# Designing a minibinder for a lysine-rich face of a ShKT protein

How can a binder cover exposed leucines and a tyrosine while also satisfying the positive charges around them? That is the problem posed by this site on a ShKT domain-containing protein from Strongyloidoidea. All structures and outcomes here are computed rather than measured, and may not reflect real binding.

Target sequence: MPCCLETIGRNSCEEMSRTKPYAFEEKCENDPDFAIIQCCQTCQTSVKDYGLKIFKKGKKSKECFDRHAKKFCLQFLYRLGAWSGMQNNEMSCEGDSLPLAFRICRKTCGFCDRRLYINNNVSDYCKEREKKYLN

Starting binder, 84 residues: SDKEEIEYILDLLVVVMDAIEKLVDKDPSAADKLAKMNAKQLVKYLAKKYPASFKGIDLKKLKKISPKHMKKMDKVQKKFIKQA

A model of the two together, with the target as the first chain:
């Protein structure tokens, strides 16, 4: 299950919520990258419930797509070494690369599988990251 | 080289992934059958079923894939089947 993250920053997310509340709420409901990765905490997104809803049709869901070619996204799944600019020197659908993988290779990395959200499994990496953003 | 082997594997996986999707869309029960195959068996099965899809793939190179990369291919293929 993808982590509940706040990658654009709590202050930025809260400012967007305050200044443009209708636009903010629309993105929280309809944009999985915004709702789960960018402003998940300010959106108050339940990743489990949101994932079960937005990926209701699994891989055929409206929001289930890749933003890059399948061959490029397979590098994340095959865990080839460094992708340009990455410090861990590994492309992966998990760990530090998860925010990027969810954004640009969502379908290929398997984030549209409803079973991912039914079991409510949160990795040790996610548990550490979620704590960091709560404070 | 290792780079050539990886490029072959990525090109192969694109074709395999598309074939799995096509087959399971037509016959959802096929997923269980595919899940029981290892990577080499799966490629051979799909190439026999969809020969035109594998036209650009040199299947002789499948025998030359190192055990390390064969294990990775198997994991990736299993993940695709599970998603299908």
């Amino acid at each position: 299950m993808p982590c509940c993250l706040e990658t654009i920053g709590r202050n930025s997310c809260e400012e967007m919520s305050r200044t443009k509340p209708y636009a903010f709420e629309e993105k929280c409901e309809n944009d999985p990258d915004f709702a789960i990765i960018q402003c998940c905490q300010t959106c108050q997104t339940s990743v489990k419930d949101y994932g079960l809803k937005i990926f209701k049709k699994g891989k055929k869901s409206k929001e289930c797509f890749d933003r890059h070619a399948k061959k490029f996204c397979l590098q994340f799944l095959y865990r080839l070494g460094a992708w340009s600019g990455m410090q861990n020197n590994e492309m992966s659908c998990e760990g530090d690369s998860l925010p990027l993988a969810f954004r640009i290779c969502r379908k290929t990395c398997g984030f549209c599988d409803r079973r991912l959200y039914i079991n409510n499994n949160v990795s040790d990496y996610c548990k550490e990251r979620e704590k960091k953003y709560l404070n | 080289s290792d780079k050539e082997e990886i490029e072959y594997i990525l090109d192969l996986l694109v074709v395999v992934m598309d074939a799995i999707e096509k087959l399971v869309d037509k016959d959802p029960s096929a997923a269980d059958k595919l899940a029981k195959m290892n990577a080499k068996q799966l490629v051979k099965y799909l190439a026999k079923k969809y020969p035109a899809s594998f036209k650009g793939i040199d299947l002789k190179k499948l025998k030359k894939i190192s055990p390390k990369h064969m294990k990775k291919m198997d994991k990736v293929q299993k993940k695709f089947i599970k998603q299908a």

The binder starts with helices 1 and 5 against the target. Each candidate mutates the current lead, the best design so far.

## 1. K72→D

Q: Should K72→D bind worse than the starting design?

A: Yes, it is predicted to bind far worse. Binder K72 rests against target Y78, whereas the aspartate variant cannot be placed reliably. A short acid is probably a poor substitute for lysine's long chain beside that ring.

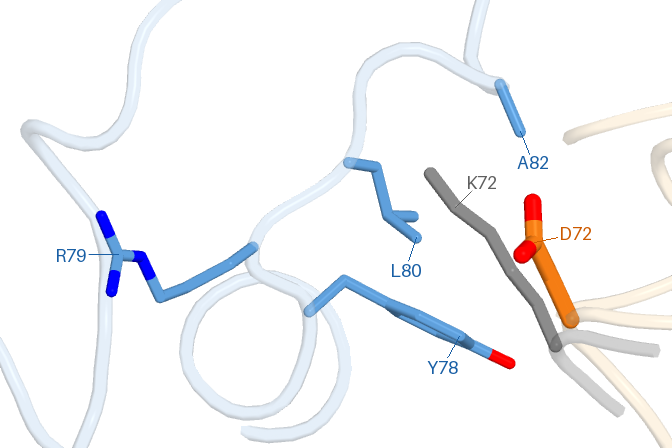
K72→D near target Y78 and R79, with the old side chain gray, the new one orange and target residues blue. Throughout, dashed lines are the polar contacts of just the one model drawn; only those that persist from model to model count as bonds in the text.

## 2. I6→F + E7→K + E21→I

Q: Is I6→F + E7→K + E21→I predicted to bind more strongly?

A: No, it appears far weaker. Binder I6 touches target L80, E7 pairs with target K71, and E21 with target K59 and K107. The variant has no dependable pose. Losing acids that face lysines is a plausible cause, though no mutation is isolated.

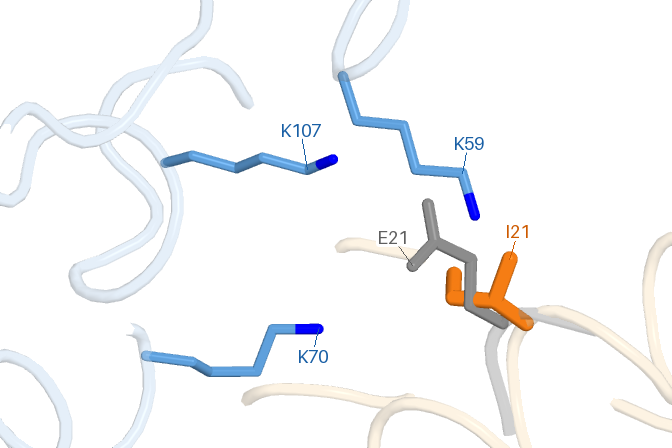
E21→I laid onto the earlier pose, near target K59, K70 and K107.

## 3. A84→Q

Q: Is A84→Q stronger, weaker or unchanged in predicted binding?

A: Stronger, and it becomes the current lead. Alanine only grazes target K59, while the longer glutamine hydrogen-bonds to it. Binder K72 also gains packing and a hydrogen bond to the backbone at target R79, which may contribute.

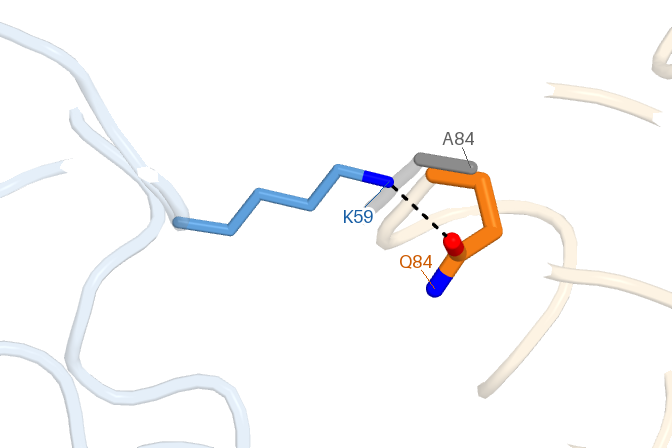
A84→Q beside target K59.

## 4. L10→E + M17→K + E21→S

Q: Which way does L10→E + M17→K + E21→S move predicted binding?

A: Downward. Binder L10 and M17 together cover target K70, K71 and L74, and E21 pairs with target K107. The variant docks differently, with E10 on target K20 and Y22, K17 bonded to target S17, and S21 disengaged. Charging the nonpolar face may dislodge it.

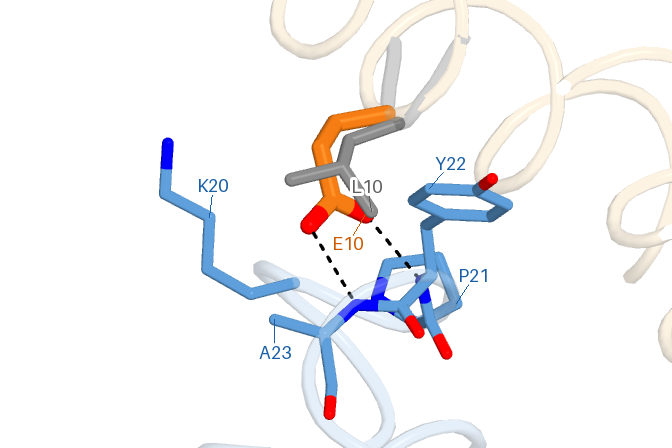
L10→E near target K20, Y22 and A23, with the old binder laid onto the new pose.

## 5. K72→R

Q: Should K72→R bind worse than the current lead?

A: Yes, the prediction is worse. Lysine contacts target Y78 and R79 and hydrogen-bonds to both backbones, but arginine keeps only the Y78 packing. Positive charge alone seems insufficient.

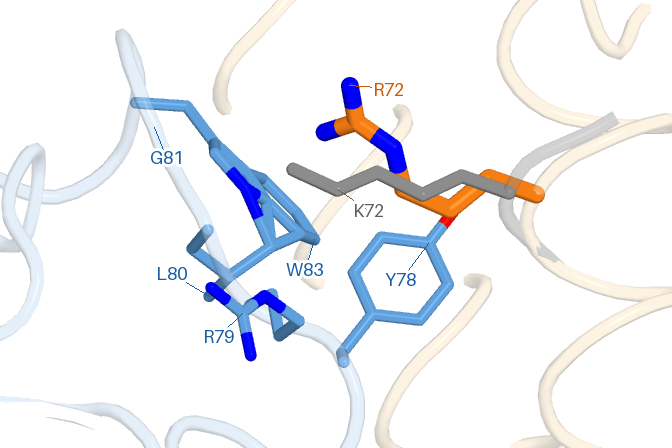
K72→R beside target Y78 and R79.

## 6. D11→S

Q: Is D11→S predicted to bind more strongly?

A: No, it appears weaker. A salt bridge with target K71 becomes a hydrogen bond. Although binder L10 gains contact with target Y78, that apparently does not repay the lost charge pairing.

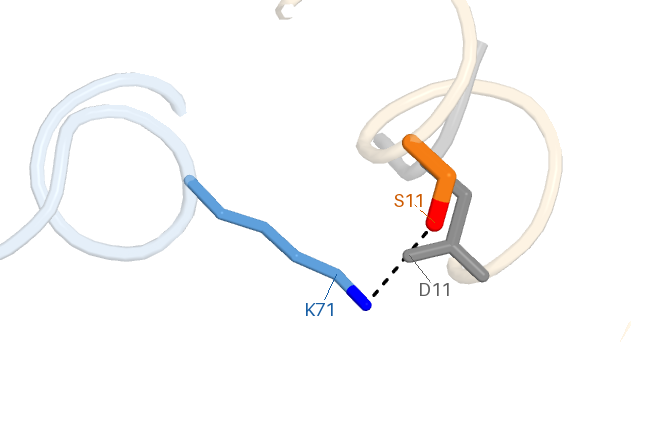
D11→S beside target K71.

## 7. H69→Q + F80→L + Q83→R

Q: Does H69→Q + F80→L + Q83→R count as stronger, weaker or unchanged?

A: Stronger, by prediction, and all three mutations carry forward. Binder Q69 keeps histidine's contacts with target Y78 and adds a backbone hydrogen bond. Binder L80 settles on target L77, where the previous lead's phenylalanine has no stable contact. R83 retains contact with target G110, adds a salt bridge to E94 and bonds to C109's backbone.

Elsewhere, helix 1 gains packing, while binder K72 loses target R79 and binder K79 loses target E94. No single mutation can take the credit.

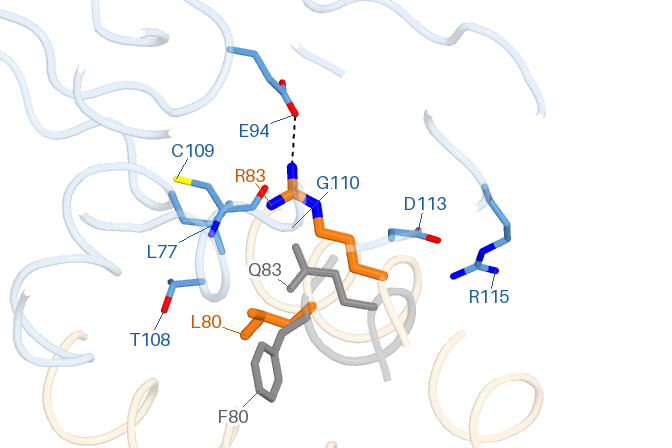
Q83→R and F80→L near target L77, E94, C109 and G110.

## 8. R83→Y

Q: In which direction does R83→Y shift predicted binding?

A: Upward, making it the current lead. Tyrosine gives up arginine's salt bridge and hydrogen bond but still lies against target C109 and G110, and binder L80 now reaches target L74. A flat ring may suit this surface better than a flexible, charged chain.

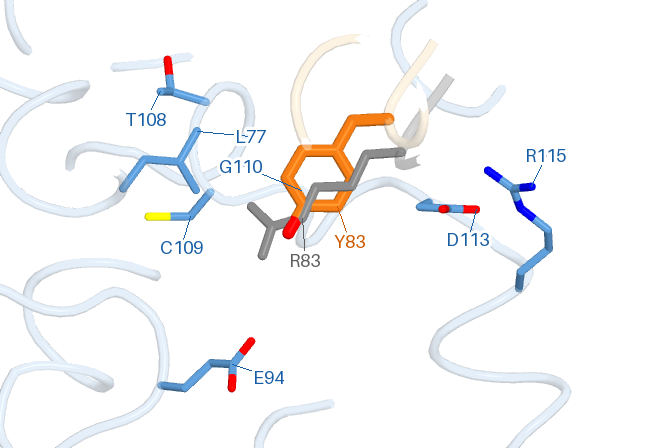
R83→Y near target E94, C109 and G110.

## 9. D11→W

Q: Should D11→W bind worse than the current lead?

A: Yes, it is modelled as worse. Tryptophan leans on target K71 but cannot form aspartate's salt bridge. As with serine, the missing charge is the likely cost.

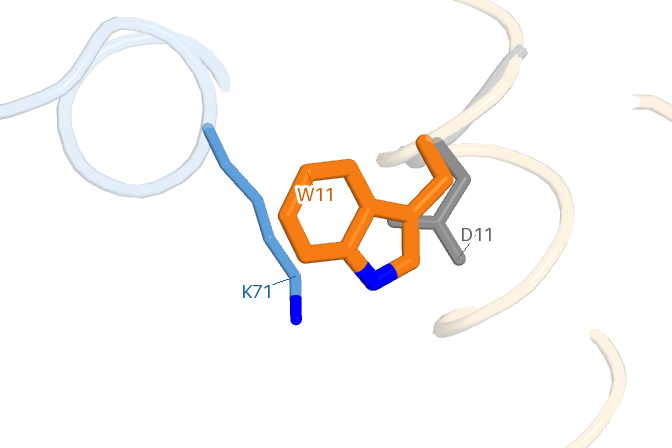
D11→W beside target K71.

## 10. D11→N + Y83→Q + Q84→A

Q: Is D11→N + Y83→Q + Q84→A predicted to bind more strongly?

A: No, it looks weaker. N11 reduces the salt bridge with target K71 to a hydrogen bond. Q83 trades packing on target C109 for a bond to T108's backbone, and A84 loses the bond to target K59. Each could contribute.

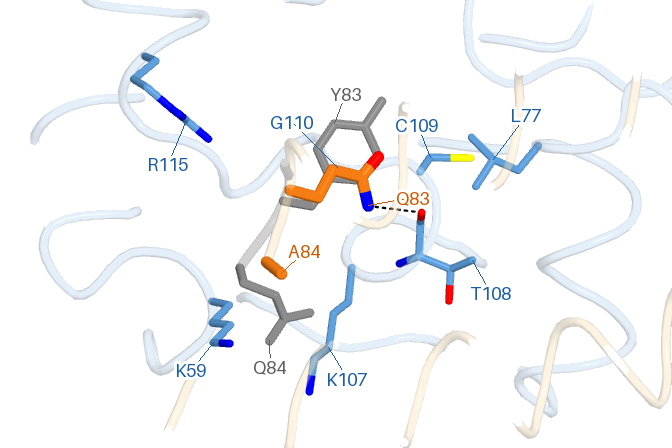
Y83→Q and Q84→A near target K59, T108, C109 and G110.

## 11. K72→L

Q: Is K72→L stronger, weaker or unchanged in predicted binding?

A: Weaker. Leucine still touches target Y78 but cannot hydrogen-bond to its backbone. Arginine loses that bond too, which suggests that lysine's precisely placed amine matters.

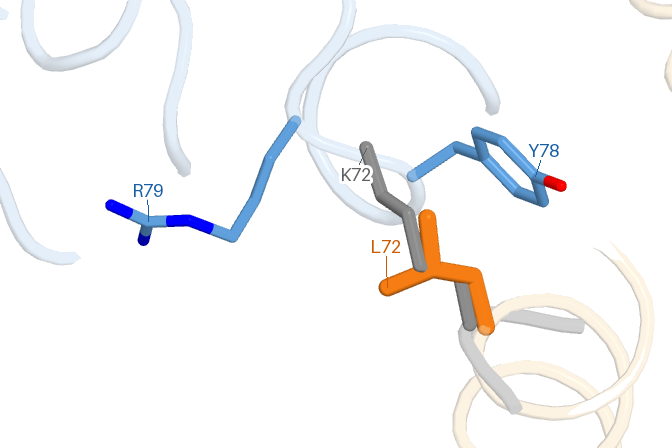
K72→L beside target Y78 and R79.

## 12. D2→E

Q: Which way does D2→E move predicted binding?

A: Neither way, so the current lead stays. Neither acid makes a lasting contact with the target, so the extra length probably has little to act on.

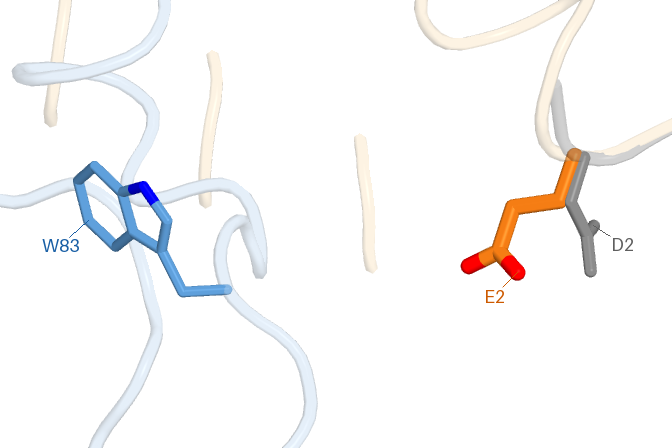
D2→E with target W83.

## 13. D18→R + E21→V + K72→F

Q: Should D18→R + E21→V + K72→F bind worse than the current lead?

A: Yes, far worse in the prediction. Binder D18 and E21 pair with target K70 and K107, and K72 bonds to target Y78's backbone. No reliable complex emerges for the variant. Arginine facing lysine may add repulsion, but the three effects cannot be separated.

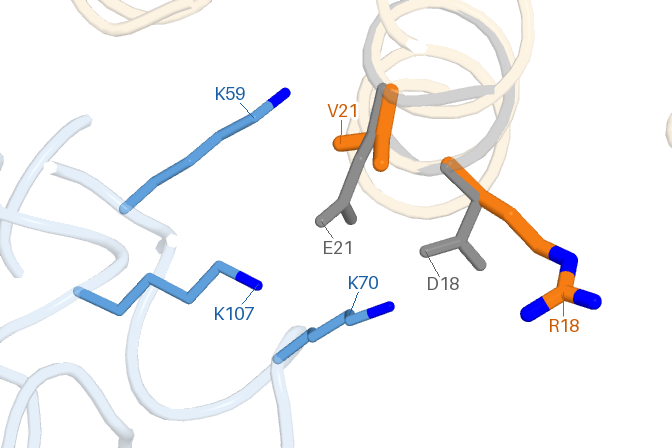
D18→R and E21→V laid onto the earlier pose, near target K59, K70 and K107.

## 14. V14→A

Q: Is V14→A predicted to bind more strongly?

A: No, it appears comparable and is not kept. Valine nestles among target K70, K71 and L74, while alanine only brushes K70 and L74. The contacts do not explain why this loss is tolerated.

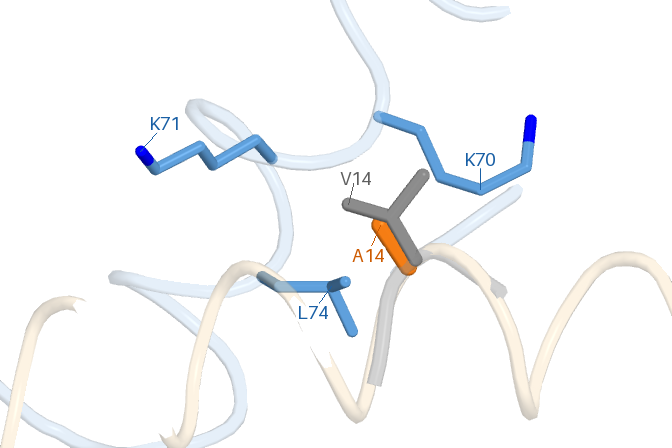
V14→A near target K70, K71 and L74.

## 15. D25→H + L80→M + Y83→F

Q: Does D25→H + L80→M + Y83→F count as stronger, weaker or unchanged?

A: Weaker, as computed. H25 loses the salt bridge to target K59, M80 keeps target L74 but loses L77, and F83 packs much as tyrosine does. Binder L13, V14 and M17 also shed contacts, so the cost may be shared.

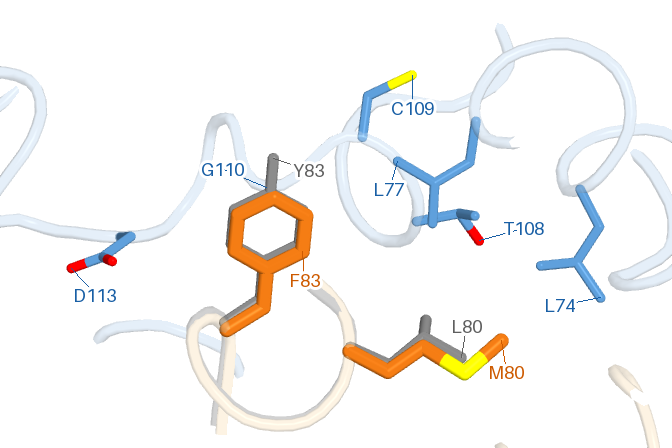
Y83→F and L80→M near target L74, L77, C109 and G110.

## 16. Q69→M

Q: In which direction does Q69→M shift predicted binding?

A: Downward. Methionine preserves packing against target Y78, but glutamine's hydrogen bonds disappear, as does binder K72's bond to that residue's backbone. This tyrosine seems to need polar partners as well as cover.

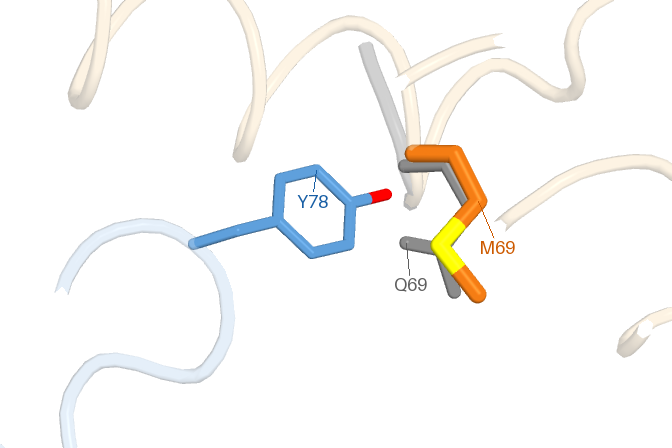
Q69→M beside target Y78.

## 17. K82→D

Q: Should K82→D bind worse than the current lead?

A: No, it is expected to bind about the same, and lysine stays. The binder's backbone bond to target R115 persists. Aspartate adds a salt bridge there but sits near the acidic target D113, so attraction and repulsion may cancel.

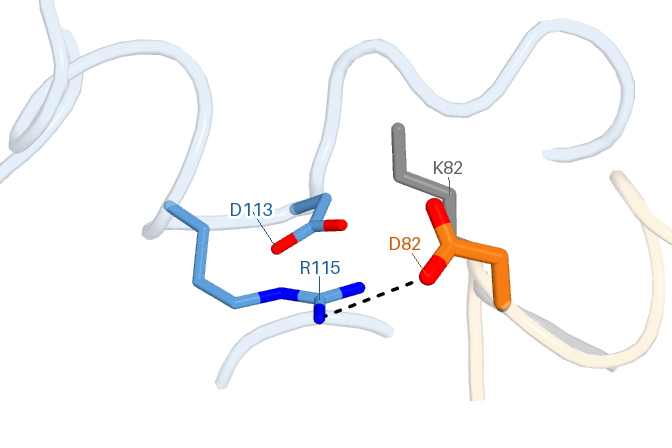
K82→D near target D113 and R115.

## 18. I6→T

Q: Is I6→T predicted to bind more strongly?

A: No, it appears comparable, and isoleucine stays. I6 lies against target Y78 and L80, whereas threonine just skims target L80. This packing near the start of helix 1 may contribute little.

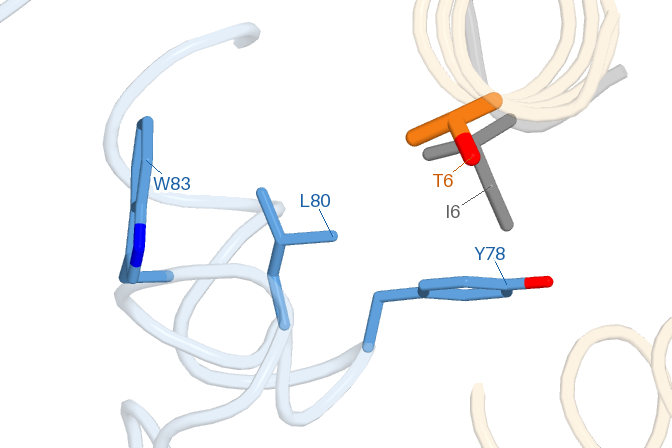
I6→T near target Y78, L80 and W83.

## 19. L80→Y

Q: Is binder L80→Y stronger, weaker or unchanged in predicted binding?

A: Weaker. Leucine fits against target L74 and L77, while tyrosine makes only glancing contact with target K70, L77 and T108. Despite new polar contacts elsewhere, binder L10, V14 and M17 lose some packing. The ring may be too bulky here.

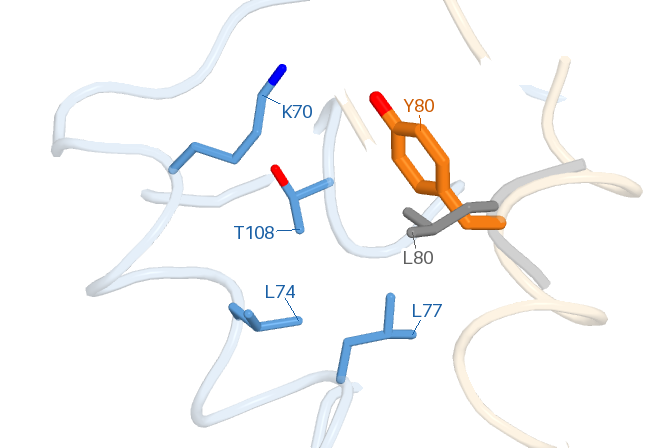
Binder L80→Y near target K70, L74, L77 and T108.

## The final design

Candidate 8 is the best overall. It carries H69→Q + F80→L + Q83→Y + A84→Q, has a confidently modelled interface, and is predicted to bind far better than the start.

Final sequence: SDKEEIEYILDLLVVVMDAIEKLVDKDPSAADKLAKMNAKQLVKYLAKKYPASFKGIDLKKLKKISPKQMKKMDKVQKKLIKYQ

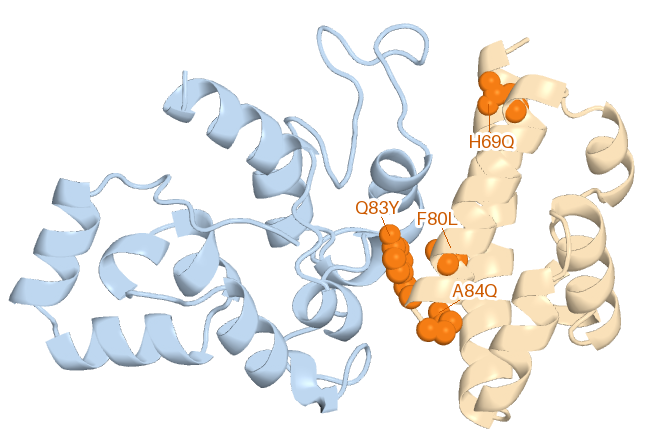
The final complex, with the target pale blue, the binder pale orange and side chains that differ from the start as orange spheres.

## What this target wants

On helix 1, the predictions favor acids facing the target's lysines: binder E7 and D11 at K71, D18 at K70, E21 at K107 and D25 at K59. Only D11 is tested alone. Beside them, binder L10, L13 and M17 supply nonpolar packing.

On helix 5, they favor Q69 and K72, which both cover and hydrogen-bond target Y78. They also favor leucine at binder position 80 against target L74 and L77, tyrosine at 83 over target C109 and G110, and a terminal glutamine reaching target K59.

Binder positions 2, 6, 14 and 82 tolerate the single mutations tried. The predictions argue against removing the lysine-facing acids, charging helix 1's nonpolar face, putting a bulky ring at position 80, or trading the hydrogen bonds at target Y78 for packing alone.